A cysteine, flanked by leucines and charged side chains on a surface made largely of β-strands, marked the site on the target, an ACT domain-containing protein from Pseudomonadota. The binder was an antibody Fv. None of the designs was made or assayed; all structures and binding effects were computed predictions.

Target sequence: MSSVLALKRNSSTVRYCFEADAEPGVLPRALELLAKRGLVPARVFAQADADLLSVEIEVEGLEPDTADHVGHCLSQIVGVRQTF

Starting Fv: VH: EVQLVESGPALVKPTQTLTLTCSFSGFSLTTRTIGVSWIRQPPGKALEWLALISYRDGSDYITYSSSLKTRLTISKDTSKSQVVLTMTNMDPVDTATYYCARTYLFFDFDYGLILLWGRGTLVTVSS VL: QPVLTQPPSASGTPGQRVTISCSGSSSFNDDDSVSWYQQVPGTAPKLLIYGDDERLSGVPDRFSGSKSATSASLAISGLQSEDEADYYCAAYYNSDGPYFVFGGGTKLTVL

Computed backbone of the complex, before any changes:
């Protein structure tokens, strides 16, 4: 069971996709996780619908180990669902 | 909790039109990242994708299997949380388990994935 | 819409490595993606691999995927008796889609 999909577009760009409870703190926590690592996301999309928040984040310039670690950390955010 | 449940007749006669309903909960079809697909599987045979309904740029976006498109119509009723598939001119070779599935369409349709499946409903086409 | 062809069957003994191919009737574009499903008889398919080579969390690391311009491959190393199942590739096509195509399926027997 997975909570975050990580789709590699090329050797240094990763697209993360997840669903979460539609609560105010989820998106800020995801973005803060990136900010702590000095990462500026290339694209962010989020849409709330009823109780569900869908999030897509694209990050460029990632080393493979960092990309895996970011994916893991995103999956640990309270409210992120085990959808996948 | 996200759920999808297929319903419709267990038995249809050849030439009749099949109507299947996918009733879902825990999401809506007004989010661009979310669609519903129909897939079928004849007993002991391969999975076959039939249709997708999704939402893009303020409207429904629909695609069909090219081999079956003249026989298929997919629609949704957002107020009832339902997707409906209609298939005309049924034949015994169309006997199959029919699934509806939540389909994810990420990054403005760059990526699609069929992940959350209903339990399926068996439709037998017999005279 | 393209056709995806898989061998109808494959077999191996416990501990061996088995590879299941998925050949497209036309080339995969960069934005086209392949997924792999495991289906135990009487159940709905279960996703194993998405995005060509990404393993879903909880799937053993002995399952791996790859894709080239004309084919995709699922490899199972350290074959186990519980791996006996039907395996399907599926491709998502973006450029003239969105649509999906499933392969014909491969019945894997563990001897």
């Amino acid at each position: 069971m997975s909570s975050v999909l990580a789709l590699k577009r090329n050797s240094s760009t990763v697209r993360y996709c997840f669903e979460a409870d539609a609560e105010p703190g989820v998106l800020p926590r995801a973005l803060e996780l990136l900010a702590k690592r000095g990462l500026v996301p290339a694209r962010v999309f989020a849409q709330a619908d009823a109780d569900l928040l869908s999030v897509e984040i694209e990050v460029e310039g990632l080393e493979p180990d960092t990309a895996d670690h970011v994916g893991h950390c995103l999956s640990q955010i309270v409210g992120v669902r085990q959808t996948f | 909790e996200v759920q999808l449940v297929e319903s419709g007749p267990a038995l249809v006669k050849p030439t009749q039109t099949l109507t299947l309903t996918c009733s879902f909960s825990g999401f809506s079809l007004t989010t661009r990242t979310i669609g519903v697909s129909w897939i079928r599987q004849p007993p002991g045979k391969a999975l076959e994708w039939l249709a997708l309904i999704s939402y893009r740029d303020g409207s429904d976006y629909i695609t069909y299997s090219s081999s079956l498109k003249t026989r298929l119509t997919i629609s949704k009723d957002t107020s009832k949380s339902q997707v409906v598939l209609t298939m005309t001119n049924m034949d015994p070779v169309d006997t199959a388990t029919y699934y509806c599935a939540r389909t994810y369409l990420f990054f403005d349709f760059d990526y699609g994935l069929i992940l959350l499946w209903g339990r399926g409903t068996l439709v037998t086409v017999s005279s | 819409q393209p056709v995806l062809t898989q061998p109808p069957s494959a077999s191996g003994t416990p501990g061996q490595r088995v590879t299941i191919s998925c050949s497209g009737s036309s080339s995969f574009n960069d934005d086209d993606s392949v997924s792999w499903y495991q289906q135990v008889p009487g159940t709905a398919p279960k996703l194993l691999i998405y995005g060509d080579d990404e393993r879903l969390s909880g799937v053993p690391d002995r399952f791996s995927g790859s894709k080239s311009a004309t084919s995709a491959s699922l490899a199972i190393s350290g074959l186990q008796s519980e791996d006996e199942a039907d395996y399907y590739c599926a491709a998502y096509y973006n450029s003239d889609g969105p649509y999906f195509v499933f392969g014909g399926g491969t019945k894997l027997t563990v001897l």

Numbering ran sequentially along each chain and followed no antibody scheme. Binder residues are marked VH or VL, and unmarked residues belong to the target. Each step mutated the best design so far, called the parent.

In the starting model, CDR-H3 lay across the strands, with VH Phe106 and VH Phe107 against Cys17 and VH Tyr111 against Leu7. CDR-H1 met Phe45, Gln47 and Asp49, while VL bordered the target's N-terminal segment.

In step 1, the VH Thr31Ala and VL Tyr50Phe/Ser57Arg variant lost predicted affinity. Removing the hydroxyls cost the hydrogen bonds from VH Thr31 to Asp49 and from VL Tyr50 to the Ala6 backbone. VL Arg57 left Ser2 for Gln82 and Phe84, and the salt bridge between VL Glu54 and Lys8 disappeared. The polar losses probably outweighed the new contacts, and the parent was kept.

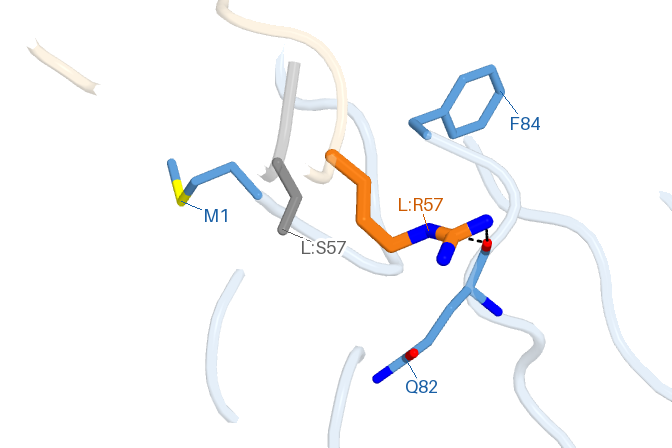
VL Ser57Arg near Met1, Gln82 and Phe84, with the old binder laid onto the new pose, the old side chain gray, the new one orange and target residues blue. Each close-up shows one of several predicted models, with close polar atoms joined by dashes; some don't hold up in repeat predictions, and the text doesn't count them.

Step 2 gave a binder carrying VH Gly26Leu/Phe107Asp/Tyr111Phe, which underperformed the parent in modelled binding. VH Phe107 had rested against Arg15, Cys17 and Glu56 through Glu58. The aspartate paired with Arg9, Arg15 and Arg43 but sat near the like-charged Glu58, and VH Asp110 lost Arg15, so the new salt bridges may have brought little net benefit. VH Phe111 still met Leu7, and VH Leu26 only grazed Leu52.

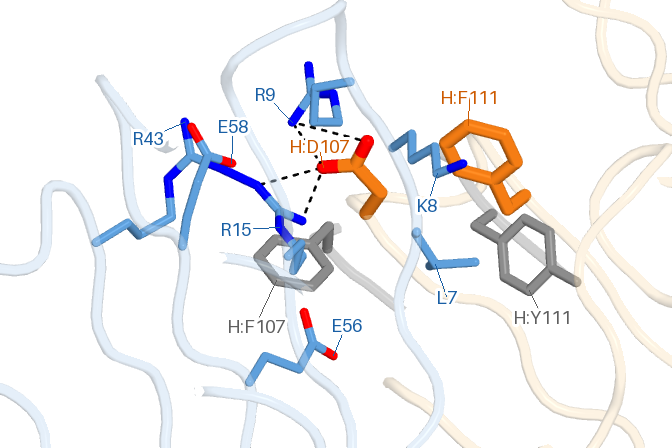
VH Phe107Asp/Tyr111Phe with Leu7, Arg9, Arg15, Arg43 and Glu58.

For VH Ser28Asp/Tyr104Leu in step 3, the prediction pointed to weaker binding. VH Ser28 had hydrogen-bonded to Asp49, whereas the aspartate put a negative charge beside it. VH Leu104 lacked the tyrosine's packing against Thr83 and Phe84, and VH Arg32 lost its salt bridge to Glu56. Repulsion and poorer packing were both plausible causes.

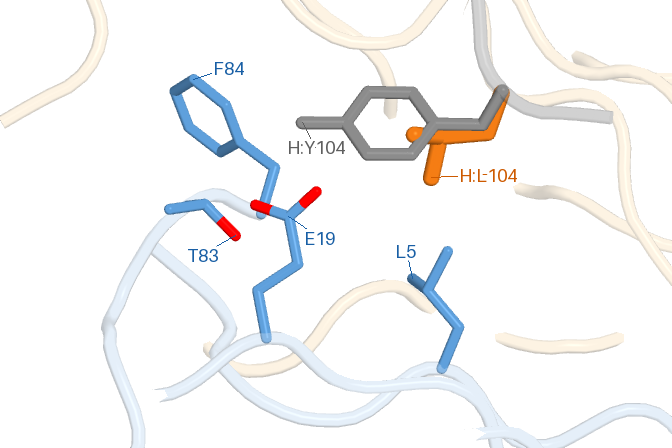
VH Tyr104Leu with Leu5, Glu19, Thr83 and Phe84.

The VH Thr31His/Phe109Asp change of step 4 seemed to do little to computed binding. VH His31 traded the threonine's hydrogen bond to Asp49 for one to Ser54 and reached Leu52. Neither residue at VH 109 held a stable contact, though neighbouring CDR-H3 residues both gained and lost packing. Opposing effects may have cancelled, and the starting design remained the parent.

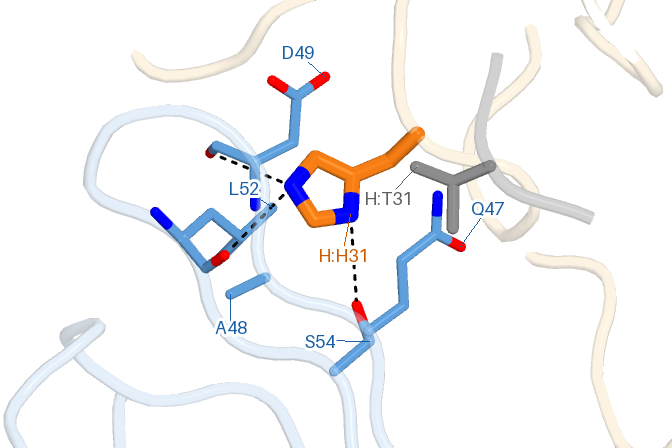
VH Thr31His with Gln47, Asp49, Leu52 and Ser54.

In step 5, the VH Leu113Tyr and VL Gly51Glu variant suffered a large loss of predicted affinity. VH Leu113 had only brushed Leu5, as VL Gly51 had Leu7. The variant could not be placed reliably on the target, so crowding by the larger side chains remained a conjecture.

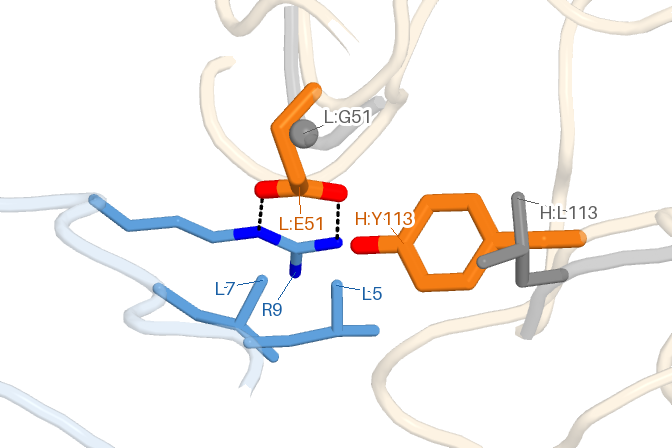
VH Leu113Tyr and VL Gly51Glu with Leu5, Leu7 and Arg9.

Carrying VH Gly26Glu/Phe106Ser and VL Gly51His, the step 6 binder fell far below the parent in modelled binding. No dependable arrangement of the complex emerged. VH Phe106 had touched Leu5, Cys17, Glu56 and Phe84, a patch that a small polar serine was unlikely to cover, although the replacement of VL Gly51 was also suspect.

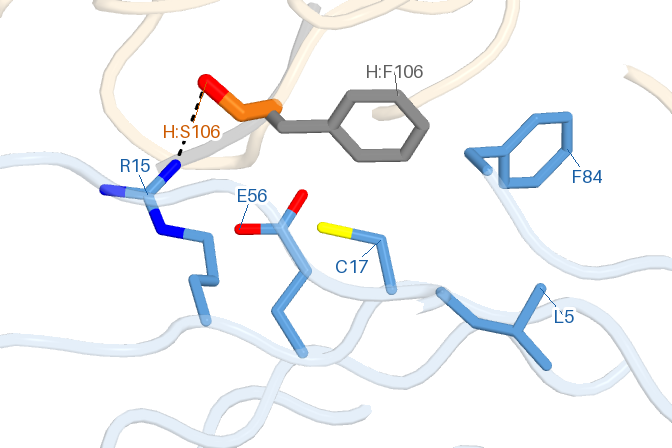
VH Phe106Ser with Leu5, Cys17, Glu56 and Phe84.

For VH Thr30His and VL Ser33Leu in step 7, the prediction pointed to stronger binding. VH Thr30 had only skimmed Gln47 and Asp49, whereas VH His30 formed a backbone hydrogen bond with Gln47. VL 33 made no persistent contact before or after, which suggested, without proving, that the gain arose in CDR-H1. Both mutations were carried forward.

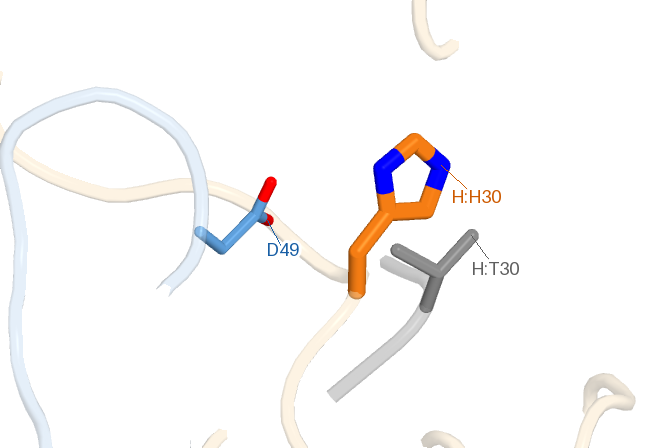
VH Thr30His with Asp49.

The VH Thr31His/Leu105Glu/Tyr111Ser change of step 8 seemed to help computed binding. Where the threonine had packed only against Gln47, VH His31 also covered Ala48, Asp49 and Leu52 and hydrogen-bonded to the Asp49 backbone. VH Glu105, like the leucine, scarcely reached Glu56, and VH Ser111 gave up Leu7. Glu56 exchanged its salt bridge with VH Arg32 for a hydrogen bond with VH Tyr104. The imidazole, able both to pack and to hydrogen-bond, may have outweighed the losses. This design became the parent.

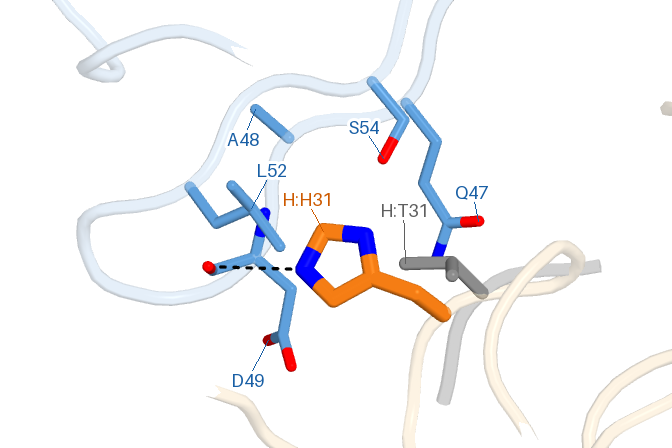
VH Thr31His with Gln47, Ala48, Asp49 and Leu52.

In step 9, the VH Gly26Glu/Arg102His variant lost predicted affinity. The salt bridge from VH Arg102 to Glu19 became a hydrogen bond from the shorter, mostly neutral histidine, and VH Asp110 lost its pairing with Arg9. A new backbone hydrogen bond between VH Glu26 and Arg81 apparently did not compensate.

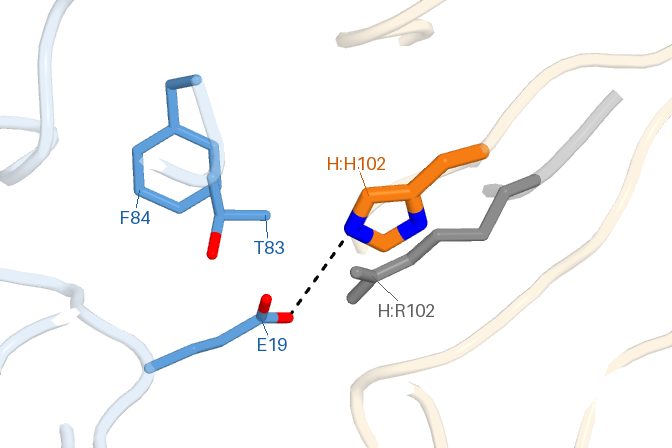
VH Arg102His with Glu19, Thr83 and Phe84.

Step 10 gave a binder carrying VH Tyr104His/Phe109Asp, which trailed the parent in modelled binding. VH His104 kept Cys17 and gained Leu5 but lost the tyrosine's contact with Phe84 and its hydrogen bond to Glu56. VH 109 again had no lasting contact as either residue. The contacts did not reveal which mutation was responsible, and neither was kept.

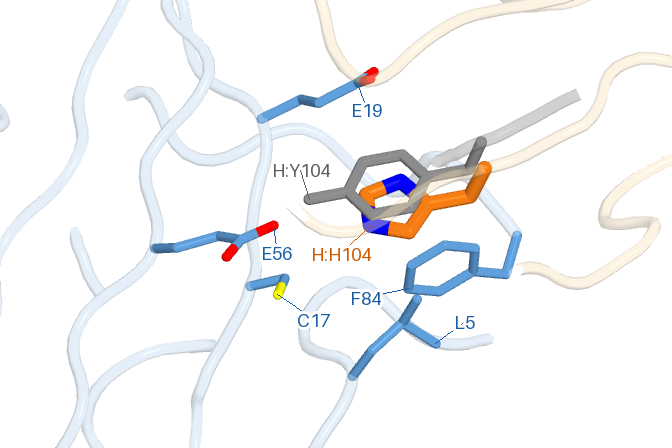
VH Tyr104His with Leu5, Cys17, Glu56 and Phe84.

For VH His30Thr and VL Leu33Gln/Glu54Asn in step 11, the calculation indicated weaker binding. VH Thr30 bonded to Asp49 in place of Gln47. VL Leu33 had by now settled against Leu7, a contact the polar glutamine lacked. VL Asn54 hydrogen-bonded to the Lys8 backbone but, being neutral, forfeited the salt bridge. Any of these could have contributed.

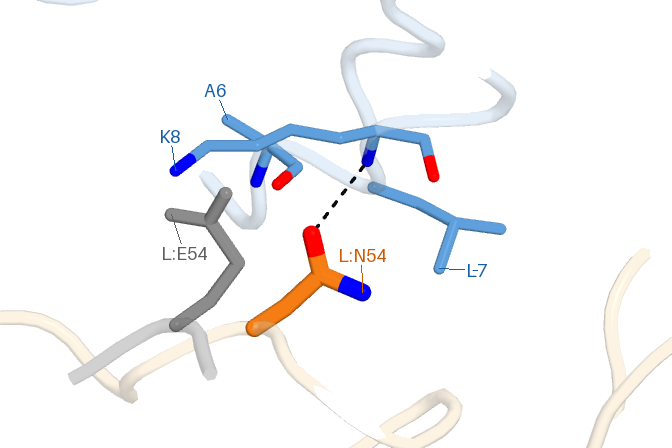
VL Glu54Asn with Ala6, Leu7 and Lys8.

The VH Tyr104His/Ser111Tyr change of step 12 appeared to improve computed binding. VH His104 again exchanged Phe84 and Glu56 for Leu5 while keeping Cys17, and the restored VH Tyr111 lay against Leu7, which the serine had not held. Step 10 had placed the same histidine in the same parent, so the difference presumably came from regaining the ring at VH 111, keeping the one at VH 109, or both. The variant became the parent.

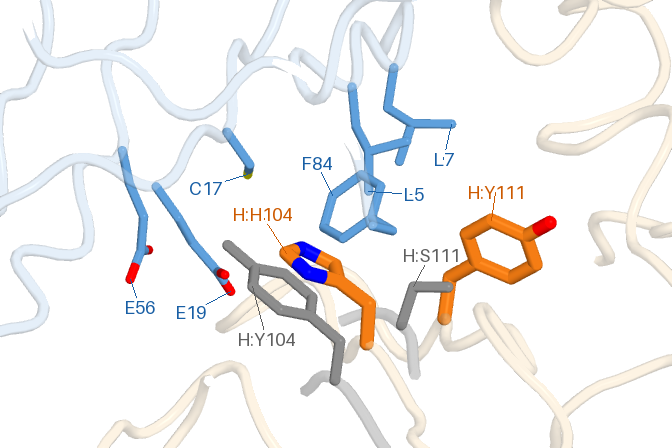
VH Tyr104His/Ser111Tyr with Leu5, Leu7, Cys17, Glu56 and Phe84.

In step 13, the VH His104Asp/Phe109Gln variant dropped sharply in predicted affinity. In the parent, VH His104 had covered Leu5 and Cys17, and VH Phe109 had come to lie against Leu7 and Arg9. The variant docked differently, with VH Asp104 paired to Arg15 and VH Gln109 disengaged. Charged and polar replacements probably suited this largely hydrophobic patch poorly.

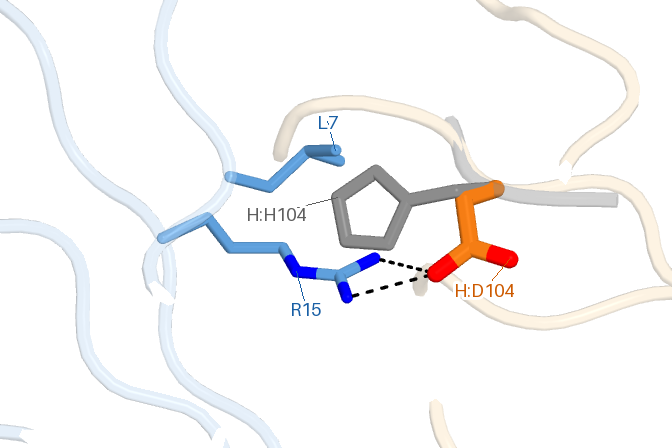
VH His104Asp with Leu7 and Arg15, the old binder laid onto the new pose.

Carrying VH Phe109Arg/Leu116Pro and VL Leu33Ile, the step 14 binder greatly underperformed the parent in modelled binding. VH Arg109 left Leu7 for a salt bridge with Glu58, close to the like charges of Arg15 and Arg43. VH Pro116 lost Phe84, VL Ile33 lost Leu7, and the Fv shifted, breaking CDR-H1 hydrogen bonds to Gln47 and Ser54. Proline may also have distorted the base of CDR-H3.

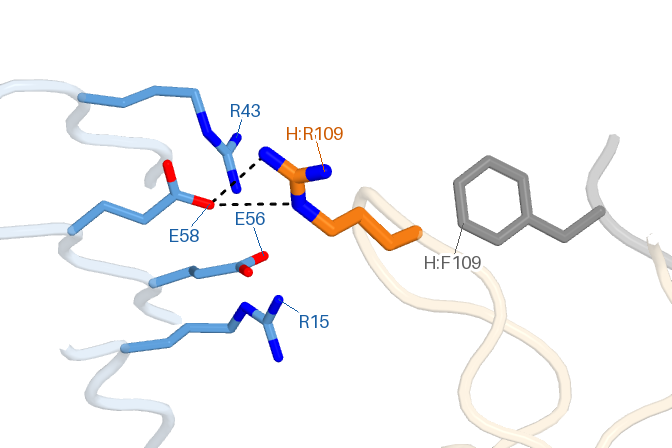
VH Phe109Arg with Arg15, Arg43 and Glu58, the old binder laid onto the new pose.

For VH Phe27Met/Ile34Arg/Leu116Ile in step 15, the prediction was for poorer binding. VH Arg34 formed a salt bridge with Glu19, which the isoleucine had hardly reached, but also approached Arg81. VH Ile116 no longer rested on Phe84, and VH Met27 lost a faint contact with Leu52. Repulsion and lost packing may have outweighed the added ion pair.

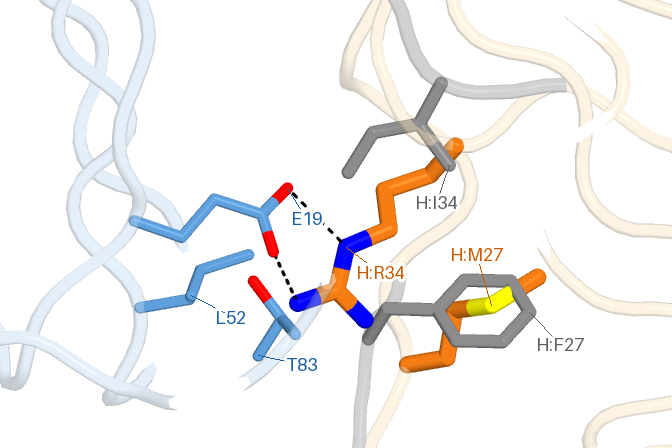
VH Phe27Met/Ile34Arg with Glu19, Leu52 and Thr83.

The VH Gly26His/Leu116Phe and VL Gly51Val change of step 16 seemed to hurt computed binding severely. VH Phe116 met Thr83 instead of Phe84, while VH His26 and VL Val51 made only glancing contacts. Elsewhere, VH His104 lost Leu5 and Cys17, and VH Tyr111 lost Leu7, suggesting that added bulk had lifted part of CDR-H3 off the strands.

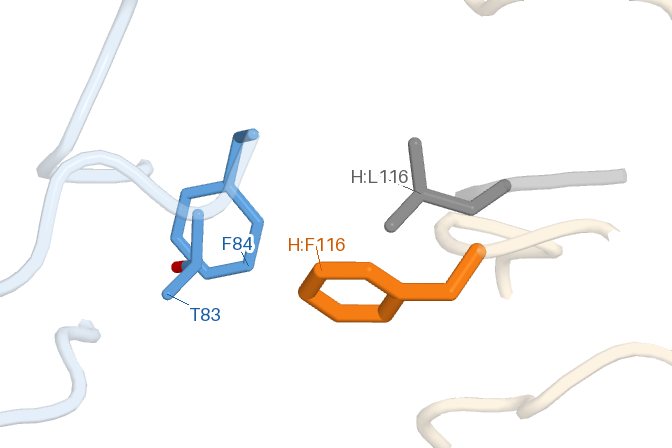
VH Leu116Phe with Thr83 and Phe84.

In step 17, the VL Leu56Phe/Ser57Gly variant roughly kept its predicted affinity. VL Phe56 packed against Ser2, Leu5 and Phe84, where the leucine had merely grazed Leu5, but VL Gly57 loosened the contact with Ser2. Either the effects offset each other or this edge contributed little. The parent was retained.

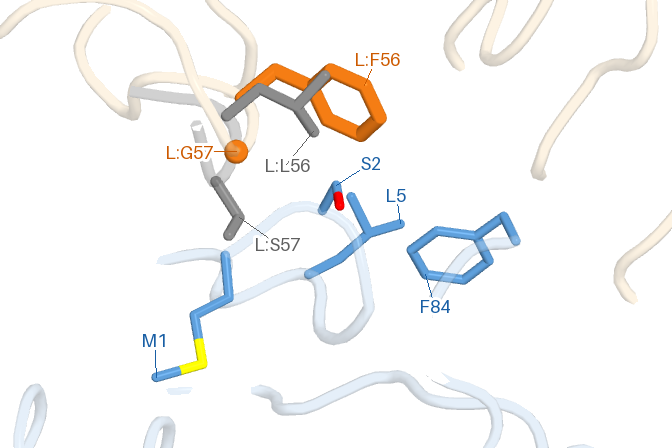
VL Leu56Phe/Ser57Gly with Met1, Ser2, Leu5 and Phe84.

Step 18 gave a binder carrying VH Phe107Gly and VL Glu54Arg, which fell far short of the parent in modelled binding. VH Phe107 had made a backbone hydrogen bond with Arg15, and VL Glu54 a salt bridge with Lys8. Glycine may have loosened the loop and arginine may have repelled Lys8, but no trustworthy complex was obtained to check either idea.

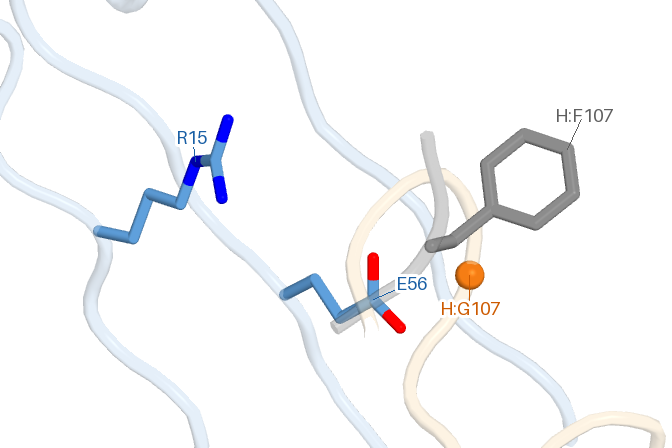
VH Phe107Gly with Arg15 and Glu56.

The best design overall came from step 12 and was predicted to bind far better than the starting Fv. It carried VH Thr30His/Thr31His/Tyr104His/Leu105Glu and VL Ser33Leu.

Final Fv: VH: EVQLVESGPALVKPTQTLTLTCSFSGFSLHHRTIGVSWIRQPPGKALEWLALISYRDGSDYITYSSSLKTRLTISKDTSKSQVVLTMTNMDPVDTATYYCARTHEFFDFDYGLILLWGRGTLVTVSS VL: QPVLTQPPSASGTPGQRVTISCSGSSSFNDDDLVSWYQQVPGTAPKLLIYGDDERLSGVPDRFSGSKSATSASLAISGLQSEDEADYYCAAYYNSDGPYFVFGGGTKLTVL

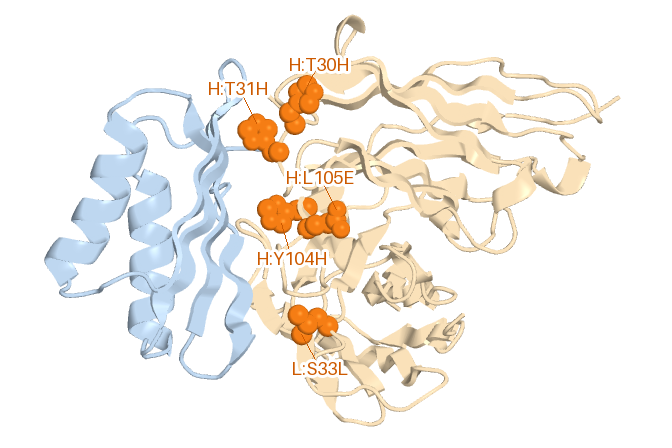
The whole final complex, with the target pale blue, the binder pale orange and side chains that differ from the start as orange spheres.

Because mutations always came in groups, the preferences at single positions were inferred. The predictions favored ring-bearing and hydrophobic side chains over Leu5, Leu7, Cys17 and Phe84, supplied by VH His104, Phe106, Phe109, Tyr111, Leu115 and Leu116 and by VL Leu33, with VH Phe107 retained alongside. Around Gln47, Asp49 and Ser54, they favored hydrogen-bonding residues: serine at VH 28 and histidines at VH 30 and 31. They also favored keeping the VL Tyr50 hydroxyl at the Ala6 backbone and the charge pairs of VH Arg102 with Glu19 and VL Glu54 with Lys8.

The predictions disfavored designs that replaced VH Phe106 or VH Phe107 with small or polar residues, put an acid beside Asp49, or gained a salt bridge next to a like charge. Every design that replaced VH Leu116 or VH Gly26 lost predicted affinity, and every one that added a side chain at VL Gly51 lost it heavily, so the predictions favored leaving those positions unchanged.